A binder for this site on 2-C-methyl-D-erythritol 2,4-cyclodiphosphate synthase from Parabacteroides distasonis faces a mixed surface. Hydrophobic side chains lie among charges and exposed backbone, so covering the greasy parts risks taking water from polar groups that then need new partners.

Target sequence: MKIRVGFGYDVHALVPDRELWLGGIKIEHTLGLLGHSDADVLIHAICDALLGAANMRDIGYHFPDTAGEYKNIDSKILLRDTMRLLREAGYELGNIDATVAAERPKLNPHIPLMKKTLAEVMNVDEEDISIKATTTEKLGFTGRQEGISAYATVLIQRMGS

Starting minibinder, 73 residues: MTPREESARQIRLAERDLAEFPSHPSYDFLYRIHGHIKRAFQNADGSRELQAGADALFSRHAELAQEFVRRNQ

Backbone model:
């Protein structure tokens, strides 16, 4: 059985008057992430990791922000489509290990719902999704609350080996 | 081109676009600038100088983005 690894990274700026979406759920906060979609930085990092593991380039290649159909799109739809591409190529998820770097808001209370939501979207076992939250101890754009970043590592494997 | 050379190139593109943004403000322009800064970080290859440069550009971009969002609510 051939196992493949993928890595994804994403970052978005925080702005006022936008909803904050992370891990497929809405989190109450004074700032939200700026982007063409709902700017769910965790989902985007996971998509990039999945696509990377499958040697399918990145999220921007498959879902270009110049396409009107992806304007204001819910990133859970992008994740569902990414899993479809993976499965069509004969891959299934092994596991996910992801980290969100944010000074505010506190993310730990939200992690269980993120895992449940993502597992439902991906049609995978919740136990295969690990999400961690960290601060950068007030360093850089994260510490200044100017943006949130996310990192994801995934394993995928061929189905039916 | 090495990752650090690519990072420096992305920094120069972000600097150019940040200077031009006030003349032609738009969400698409903000997203392009964002992409250059992200790629600058992705390719910094452990360079503290490139990381600091990208971080400073992120701060400038965040400020312009917040001003633009307020004006275009």
């Amino acid at each position: 059985m051939k196992i493949r690894v993928g890595f994804g990274y994403d970052v978005h700026a925080l702005v006022p008057d936008r909803e904050l979406w992370l891990g497929g759920i809405k989190i109450e906060h004074t700032l939200g992430l700026l982007g063409h979609s709902d700017a769910d930085v965790l989902i985007h990092a996971i998509c990039d990791a999945l696509l990377g593991a499958a040697n399918m380039r990145d999220i921007g290649y498959h879902f270009p922000d110049t396409a009107g159909e992806y304007k204001n799109i819910d990133s859970k739809i992008l994740l569902r489509d990414t899993m479809r591409l993976l499965r069509e190529a004969g891959y299934e998820l092994g596991n996910i290990d992801a980290t969100v770097a944010a000074e505010r808001p506190k993310l730990n209370p939200h992690i269980p719902l993120m895992k449940k939501t993502l597992a439902e979207v991906m049609n995978v076992d919740e136990e295969d999704i690990s999400i961690k939250a960290t601060t950068t101890e007030k360093l850089g754009f994260t510490g200044r609350q100017e943006g949130i970043s996310a990192y994801a590592t995934v394993l995928i494997q061929r189905m039916g080996s | 081109m090495t990752p650090r050379e690519e990072s420096a190139r992305q920094i120069r593109l972000a600097e150019r676009d940040l200077a031009e943004f006030p003349s032609h403000p738009s969400y698409d322009f903000l997203y392009r600038i964002h992409g250059h800064i992200k790629r600058a970080f992705q390719n910094a290859d452990g360079s503290r100088e490139l990381q600091a440069g990208a971080d400073a550009l992120f701060s400038r971009h965040a400020e312009l983005a917040q001003e633009f969002v307020r004006r275009n609510q």

All structures and binding outcomes here were computed rather than measured.

The starting design, the initial running best, docked through helices 2 and 3. Its Phe58 lay against target Val11, Ala13, Phe141, Glu146 and Gly147, while its Lys38 and Asp55 formed salt bridges with target Asp10 and Arg144, respectively.

In step 1, Y31T and H34S on helix 2 made for a worse predicted binder. Binder Thr31 kept the tyrosine's contacts and added a hydrogen bond to target His36. Ser34, however, lost the histidine's packing against target Val11 and His12 and its bond to the Val11 backbone, suggesting that serine was too short.

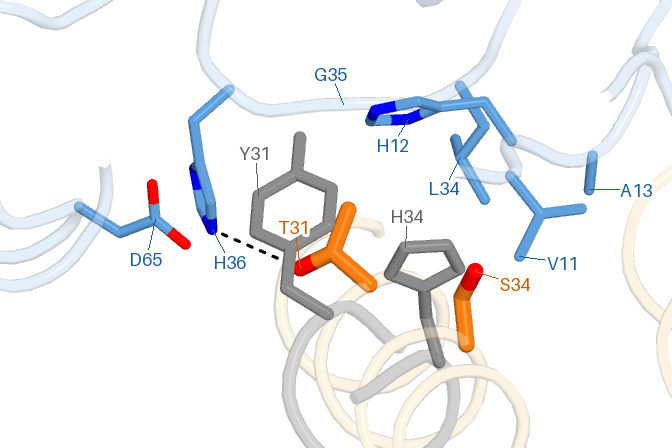
Y31T and H34S near target Val11, His12 and His36, with old side chains gray, new ones orange and target residues blue. Dashes in these pictures mark polar contacts in a single prediction; the discussion ignores those that don't recur across predictions.

Step 2 combined Y31S, Q42G and D55Y, and predicted affinity came out far behind the running best. No reliable docking emerged. The mutations removed side chains that had met target Leu34, Tyr9 and Arg144, respectively, and glycine may also have weakened helix 2.

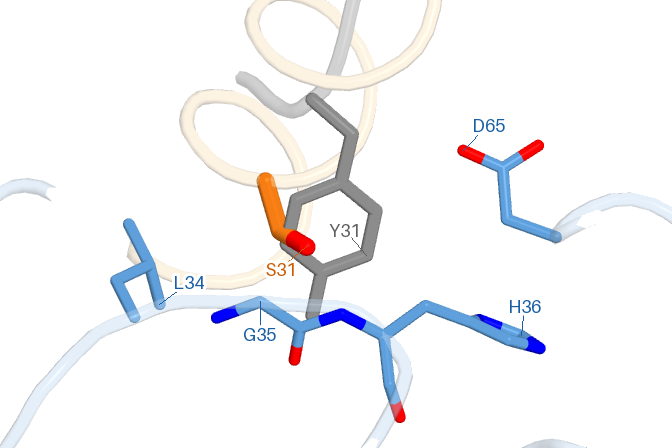
Y31S beside target Leu34, Gly35, His36 and Asp65.

Step 3 tried H34Y, F58L and A62H, by the model's reckoning a much weaker binder. Its placement was uncertain. Shrinking the binder's central Phe58 while enlarging two other interface residues could have spoiled the fit.

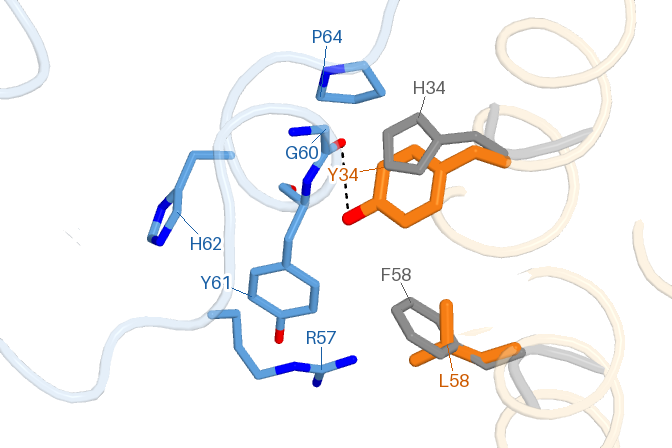
H34Y and F58L, with the old binder laid onto the new pose, near target Arg57, Tyr61 and His62.

In step 4, K38Y and F58W appeared to impair modelled binding severely, leaving no convincing pose. Tyrosine could not replace the salt bridge to target Asp10, and tryptophan may have been too bulky between target Val11 and Phe141.

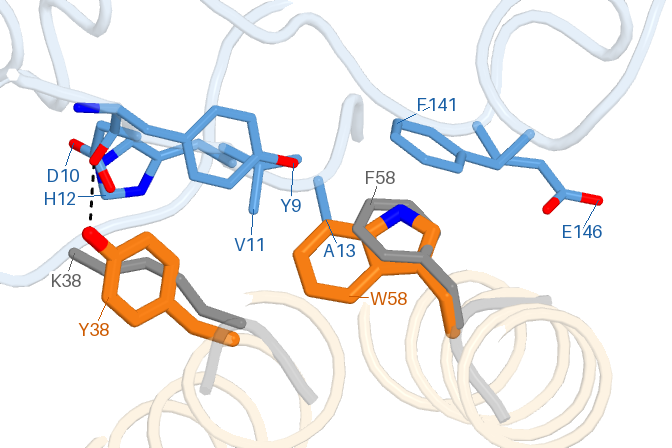
F58W and K38Y near target Asp10, Val11 and Phe141.

Step 5 brought Y27W and A65Y, and the variant won on predicted affinity. On helix 3, Ala65 had only grazed the target, whereas Tyr65 covered target Val15, Pro16, Asp17 and Leu34 and hydrogen-bonded to Asp17. That plausibly outweighed binder position 27 losing its contact with target Leu34. Both mutations were carried forward.

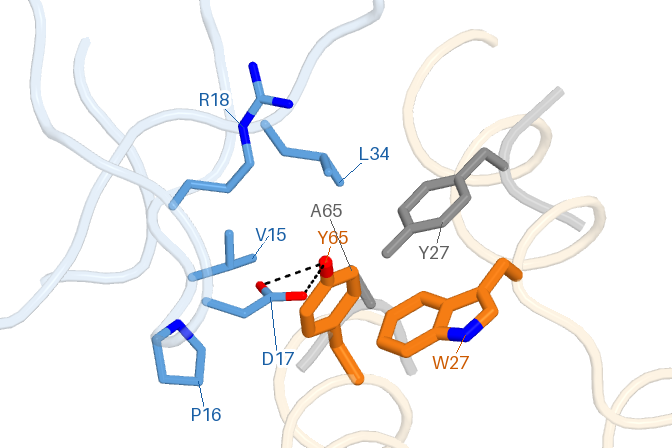
A65Y and Y27W near target Val15, Pro16, Asp17 and Leu34.

With H34N, L57N and Q66R, the step 6 variant was predicted to bind far worse than the running best. It could not be placed with confidence. Of the replaced residues, only His34 had steadily touched the target, at His12, Ala13 and Leu34, though binder Leu57 may have supported the fold.

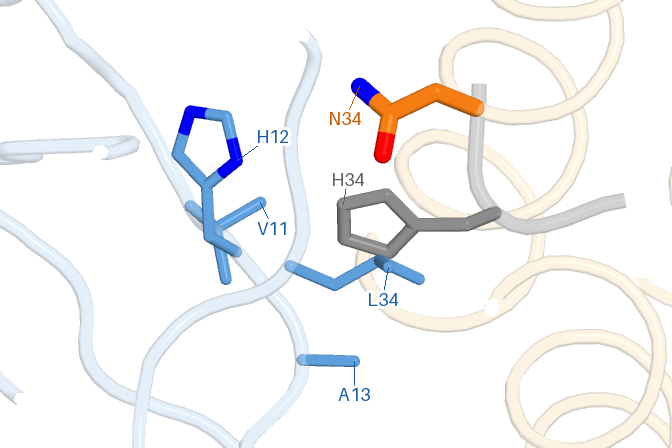
H34N beside target Val11, His12, Ala13 and Leu34.

In step 7, F58M and H61Y made for an essentially unchanged predicted binder. Met58 kept only target Phe141 among the ring's partners, while binder Tyr61 settled against target Leu34, perhaps compensating. Neither mutation was kept.

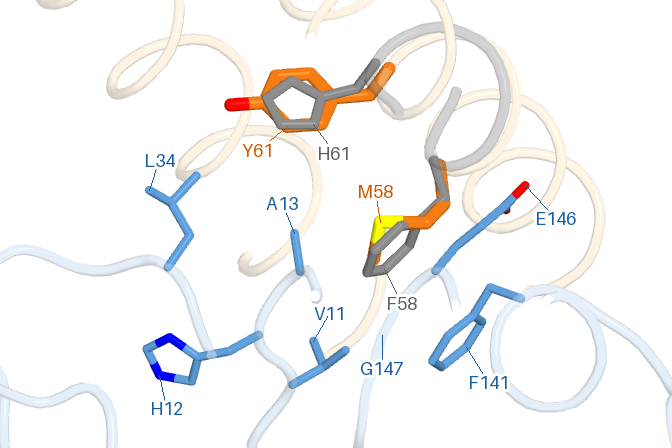
F58M and H61Y near target Val11, Leu34 and Phe141.

Step 8 combined H34N, Y65A and Q66R, and computed affinity came out ahead. Binder Asn34 exchanged the histidine's contacts for a hydrogen bond to the backbone of target Val11. Ala65 gave up the tyrosine's contacts, but Arg66, replacing a disengaged glutamine, lay along target Val15 and Pro16 and bonded to the backbones of Leu14 and Gln145. Arginine's reach and multiple donors suit such exposed loops. All three mutations were kept. Since two had also appeared in step 6, that loss probably involved L57N or a poor fit with binder Tyr65.

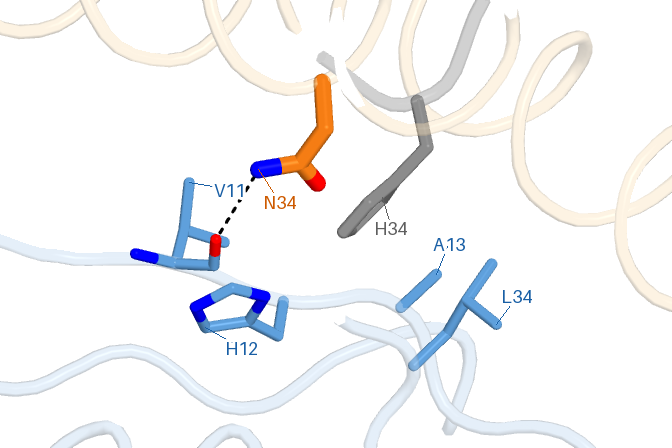
H34N with target Val11, His12, Ala13 and Leu34.

Step 9 introduced D55E, F68Y and V69I, which the model judged a weaker binder. Binder Ile69 added contact with target Asp17, and position 68 stayed off the interface. Glu55 kept its charge but lost the salt bridge to target Arg144 and the bond to the Phe141 backbone, suggesting that length mattered there.

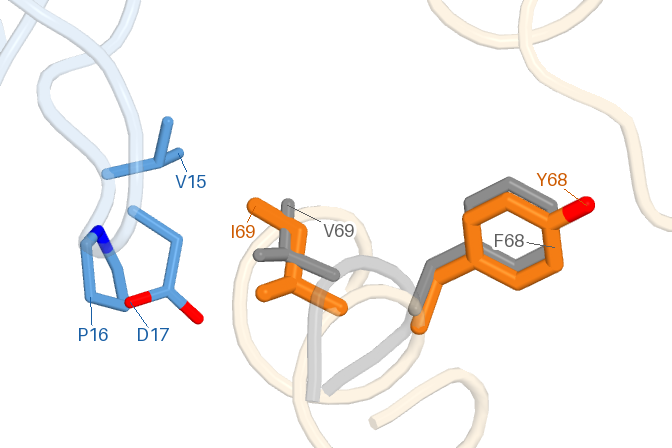
V69I and F68Y with target Val15, Pro16 and Asp17.

In step 10, F41V, D55F and S59A appeared to damage predicted binding greatly. Binder Val41 still touched target Tyr9 but no longer reached Phe141. Phe55 rested on target Phe141 without the aspartate's polar bonds, and Ala59 lost the hydrogen bond to target Glu146. Hydrophobic contact seemed a poor substitute for this polar network.

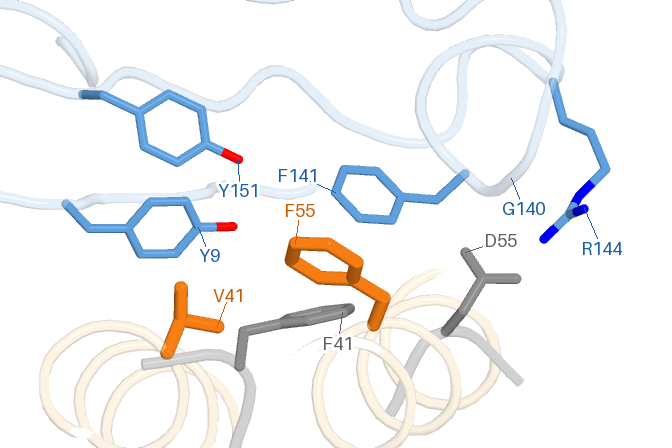
D55F and F41V near target Tyr9, Phe141 and Arg144.

Step 11 tried N34H, F58M and S59M, and lost heavily on predicted affinity. Binder His34 retained the bond to target Val11, but Met58 no longer touched target His12, Glu146 or Gly147, and Met59 traded the hydrogen bond to Glu146 for packing. Covering that carboxylate without a partner may have been costly.

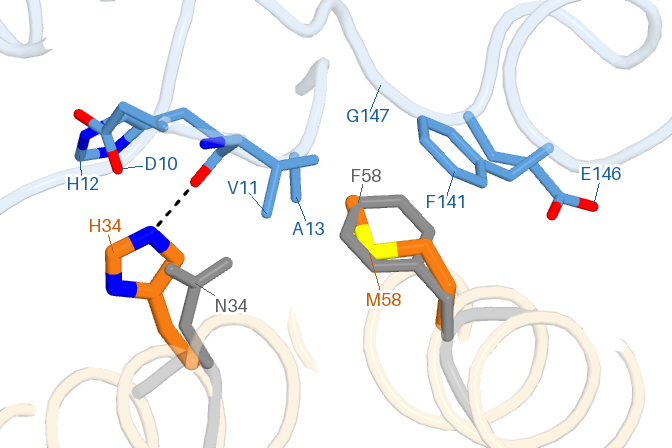
F58M and N34H near target Val11, His12, Phe141 and Glu146.

With A62Y, R66Q and V69Y, the step 12 variant was expected to bind worse. Binder Tyr62 touched target Glu146 as alanine had, and Tyr69 exchanged target Val15 for Asp17. Gln66 kept only target Pro16, and the loss of arginine's two backbone bonds was a likely contributor.

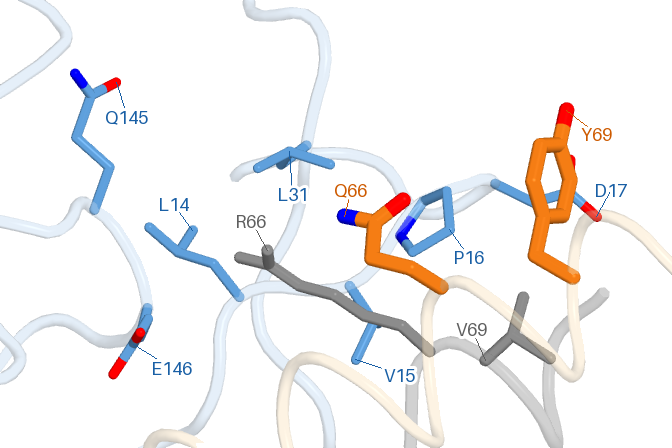
R66Q and V69Y near target Leu14, Pro16, Asp17 and Gln145.

In step 13, F41L and F58I made for a far worse predicted binder, with no dependable pose. Both binder rings had leaned on target Phe141, and smaller aliphatic side chains may have left that patch poorly covered.

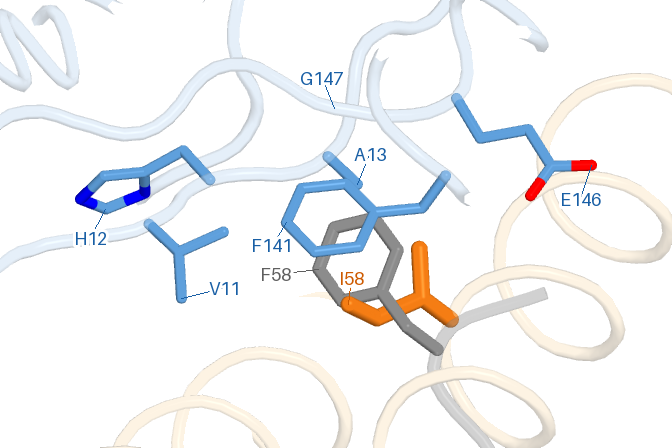
F58I near target Val11, Ala13, Phe141 and Glu146.

Step 14 combined F41P, F58R and Q73F, and modelled affinity fell far behind. The docking was again uncertain. Proline probably disturbed helix 2, and arginine put a charge where a ring had packed. Binder Gln73 had only brushed target Asp17.

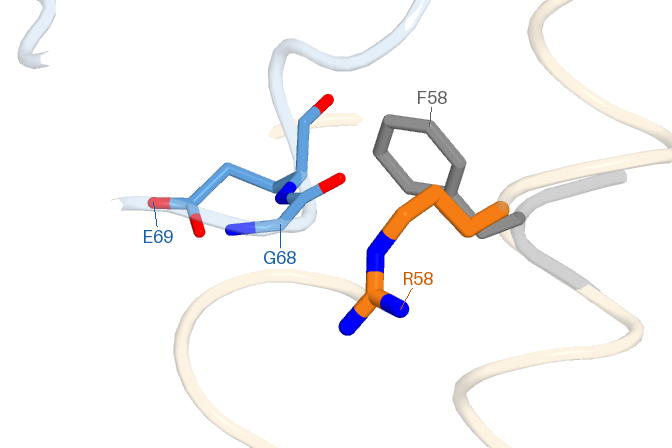
F58R, with the old binder laid onto the new pose, near target Gly68 and Glu69.

Step 15 paired F58M with E63A, by the model's reckoning about as good a binder as the running best. Met58 had fewer partners than phenylalanine but held the hydrophobic ones, target Val11, Ala13 and Phe141, which may have sufficed. Binder position 63 made no lasting contact either way. The running best stood.

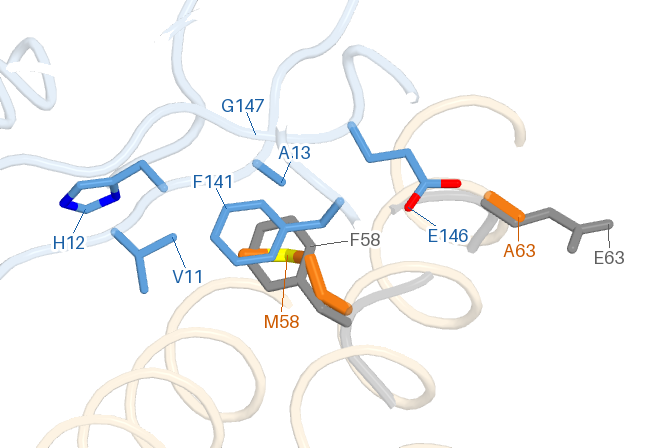
F58M and E63A with target Val11, Ala13 and Phe141.

In step 16, E20R, W27Y and F29L appeared to improve predicted binding. Binder Tyr27 lay on target Leu34 as tryptophan had, and positions 20 and 29 remained off the interface. Binder Gln73 gained packing against target Asp17, but the contacts did not clearly explain the gain. All three were carried forward.

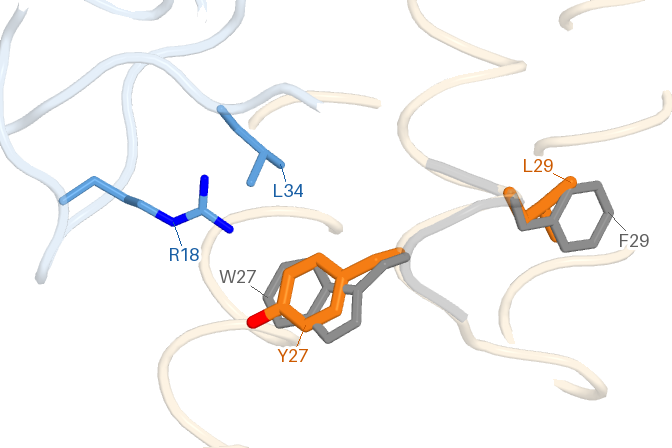
W27Y and F29L with target Arg18 and Leu34.

Step 17 tried R20A, N34H and I37V, and lost by a wide margin on computed affinity. Binder His34 kept the bond to target Val11 and added contact with His12, while positions 20 and 37 had no steady target partners. Packing on target Leu34 and Gly140 slipped elsewhere, but the contacts hardly accounted for so large a drop.

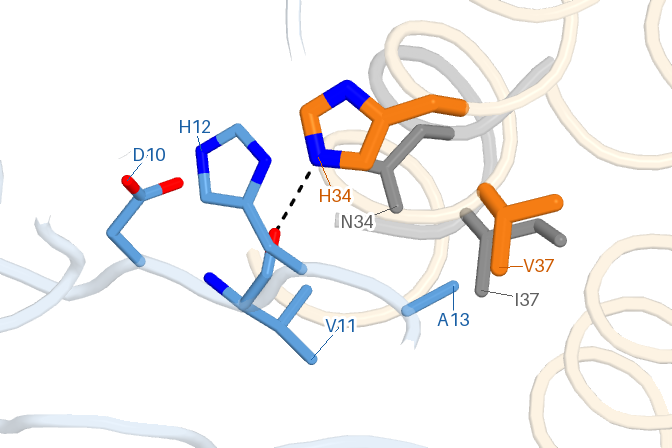
N34H and I37V with target Asp10, Val11, His12 and Ala13.

The best design overall came from step 16. It differed from the start by E20R, F29L, H34N and Q66R, and was predicted to bind far better.

Final sequence: MTPREESARQIRLAERDLARFPSHPSYDLLYRINGHIKRAFQNADGSRELQAGADALFSRHAELAREFVRRNQ

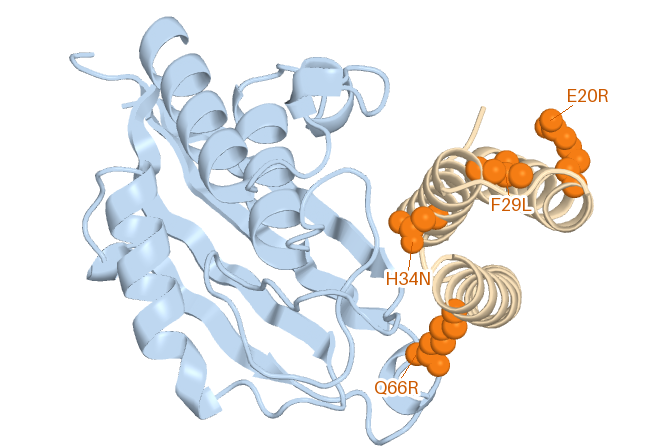
The final complex, with the target pale blue, the binder pale orange and side chains that differ from the start as orange spheres.

The predictions favored a hydrophobic center ringed by well-fitted polar groups. Binder Phe41 and Phe58 covered target Phe141 and the adjoining strand, with methionine tolerated at 58 in two variants. Beside them, the short Asp55 and Ser59 paired with target Arg144 and Glu146, and binder Lys38 with target Asp10. Exposed target backbone was met by binder Asn34 and Arg66, and target Leu34 by binder Tyr27, Leu30 and Tyr31.

The predictions disfavored variants with branched, larger or charged residues at binder position 58, longer or aromatic ones at 55, no hydroxyl at 59, or glycine or proline in helix 2. Because every step changed several residues, these preferences for individual positions remain inferences.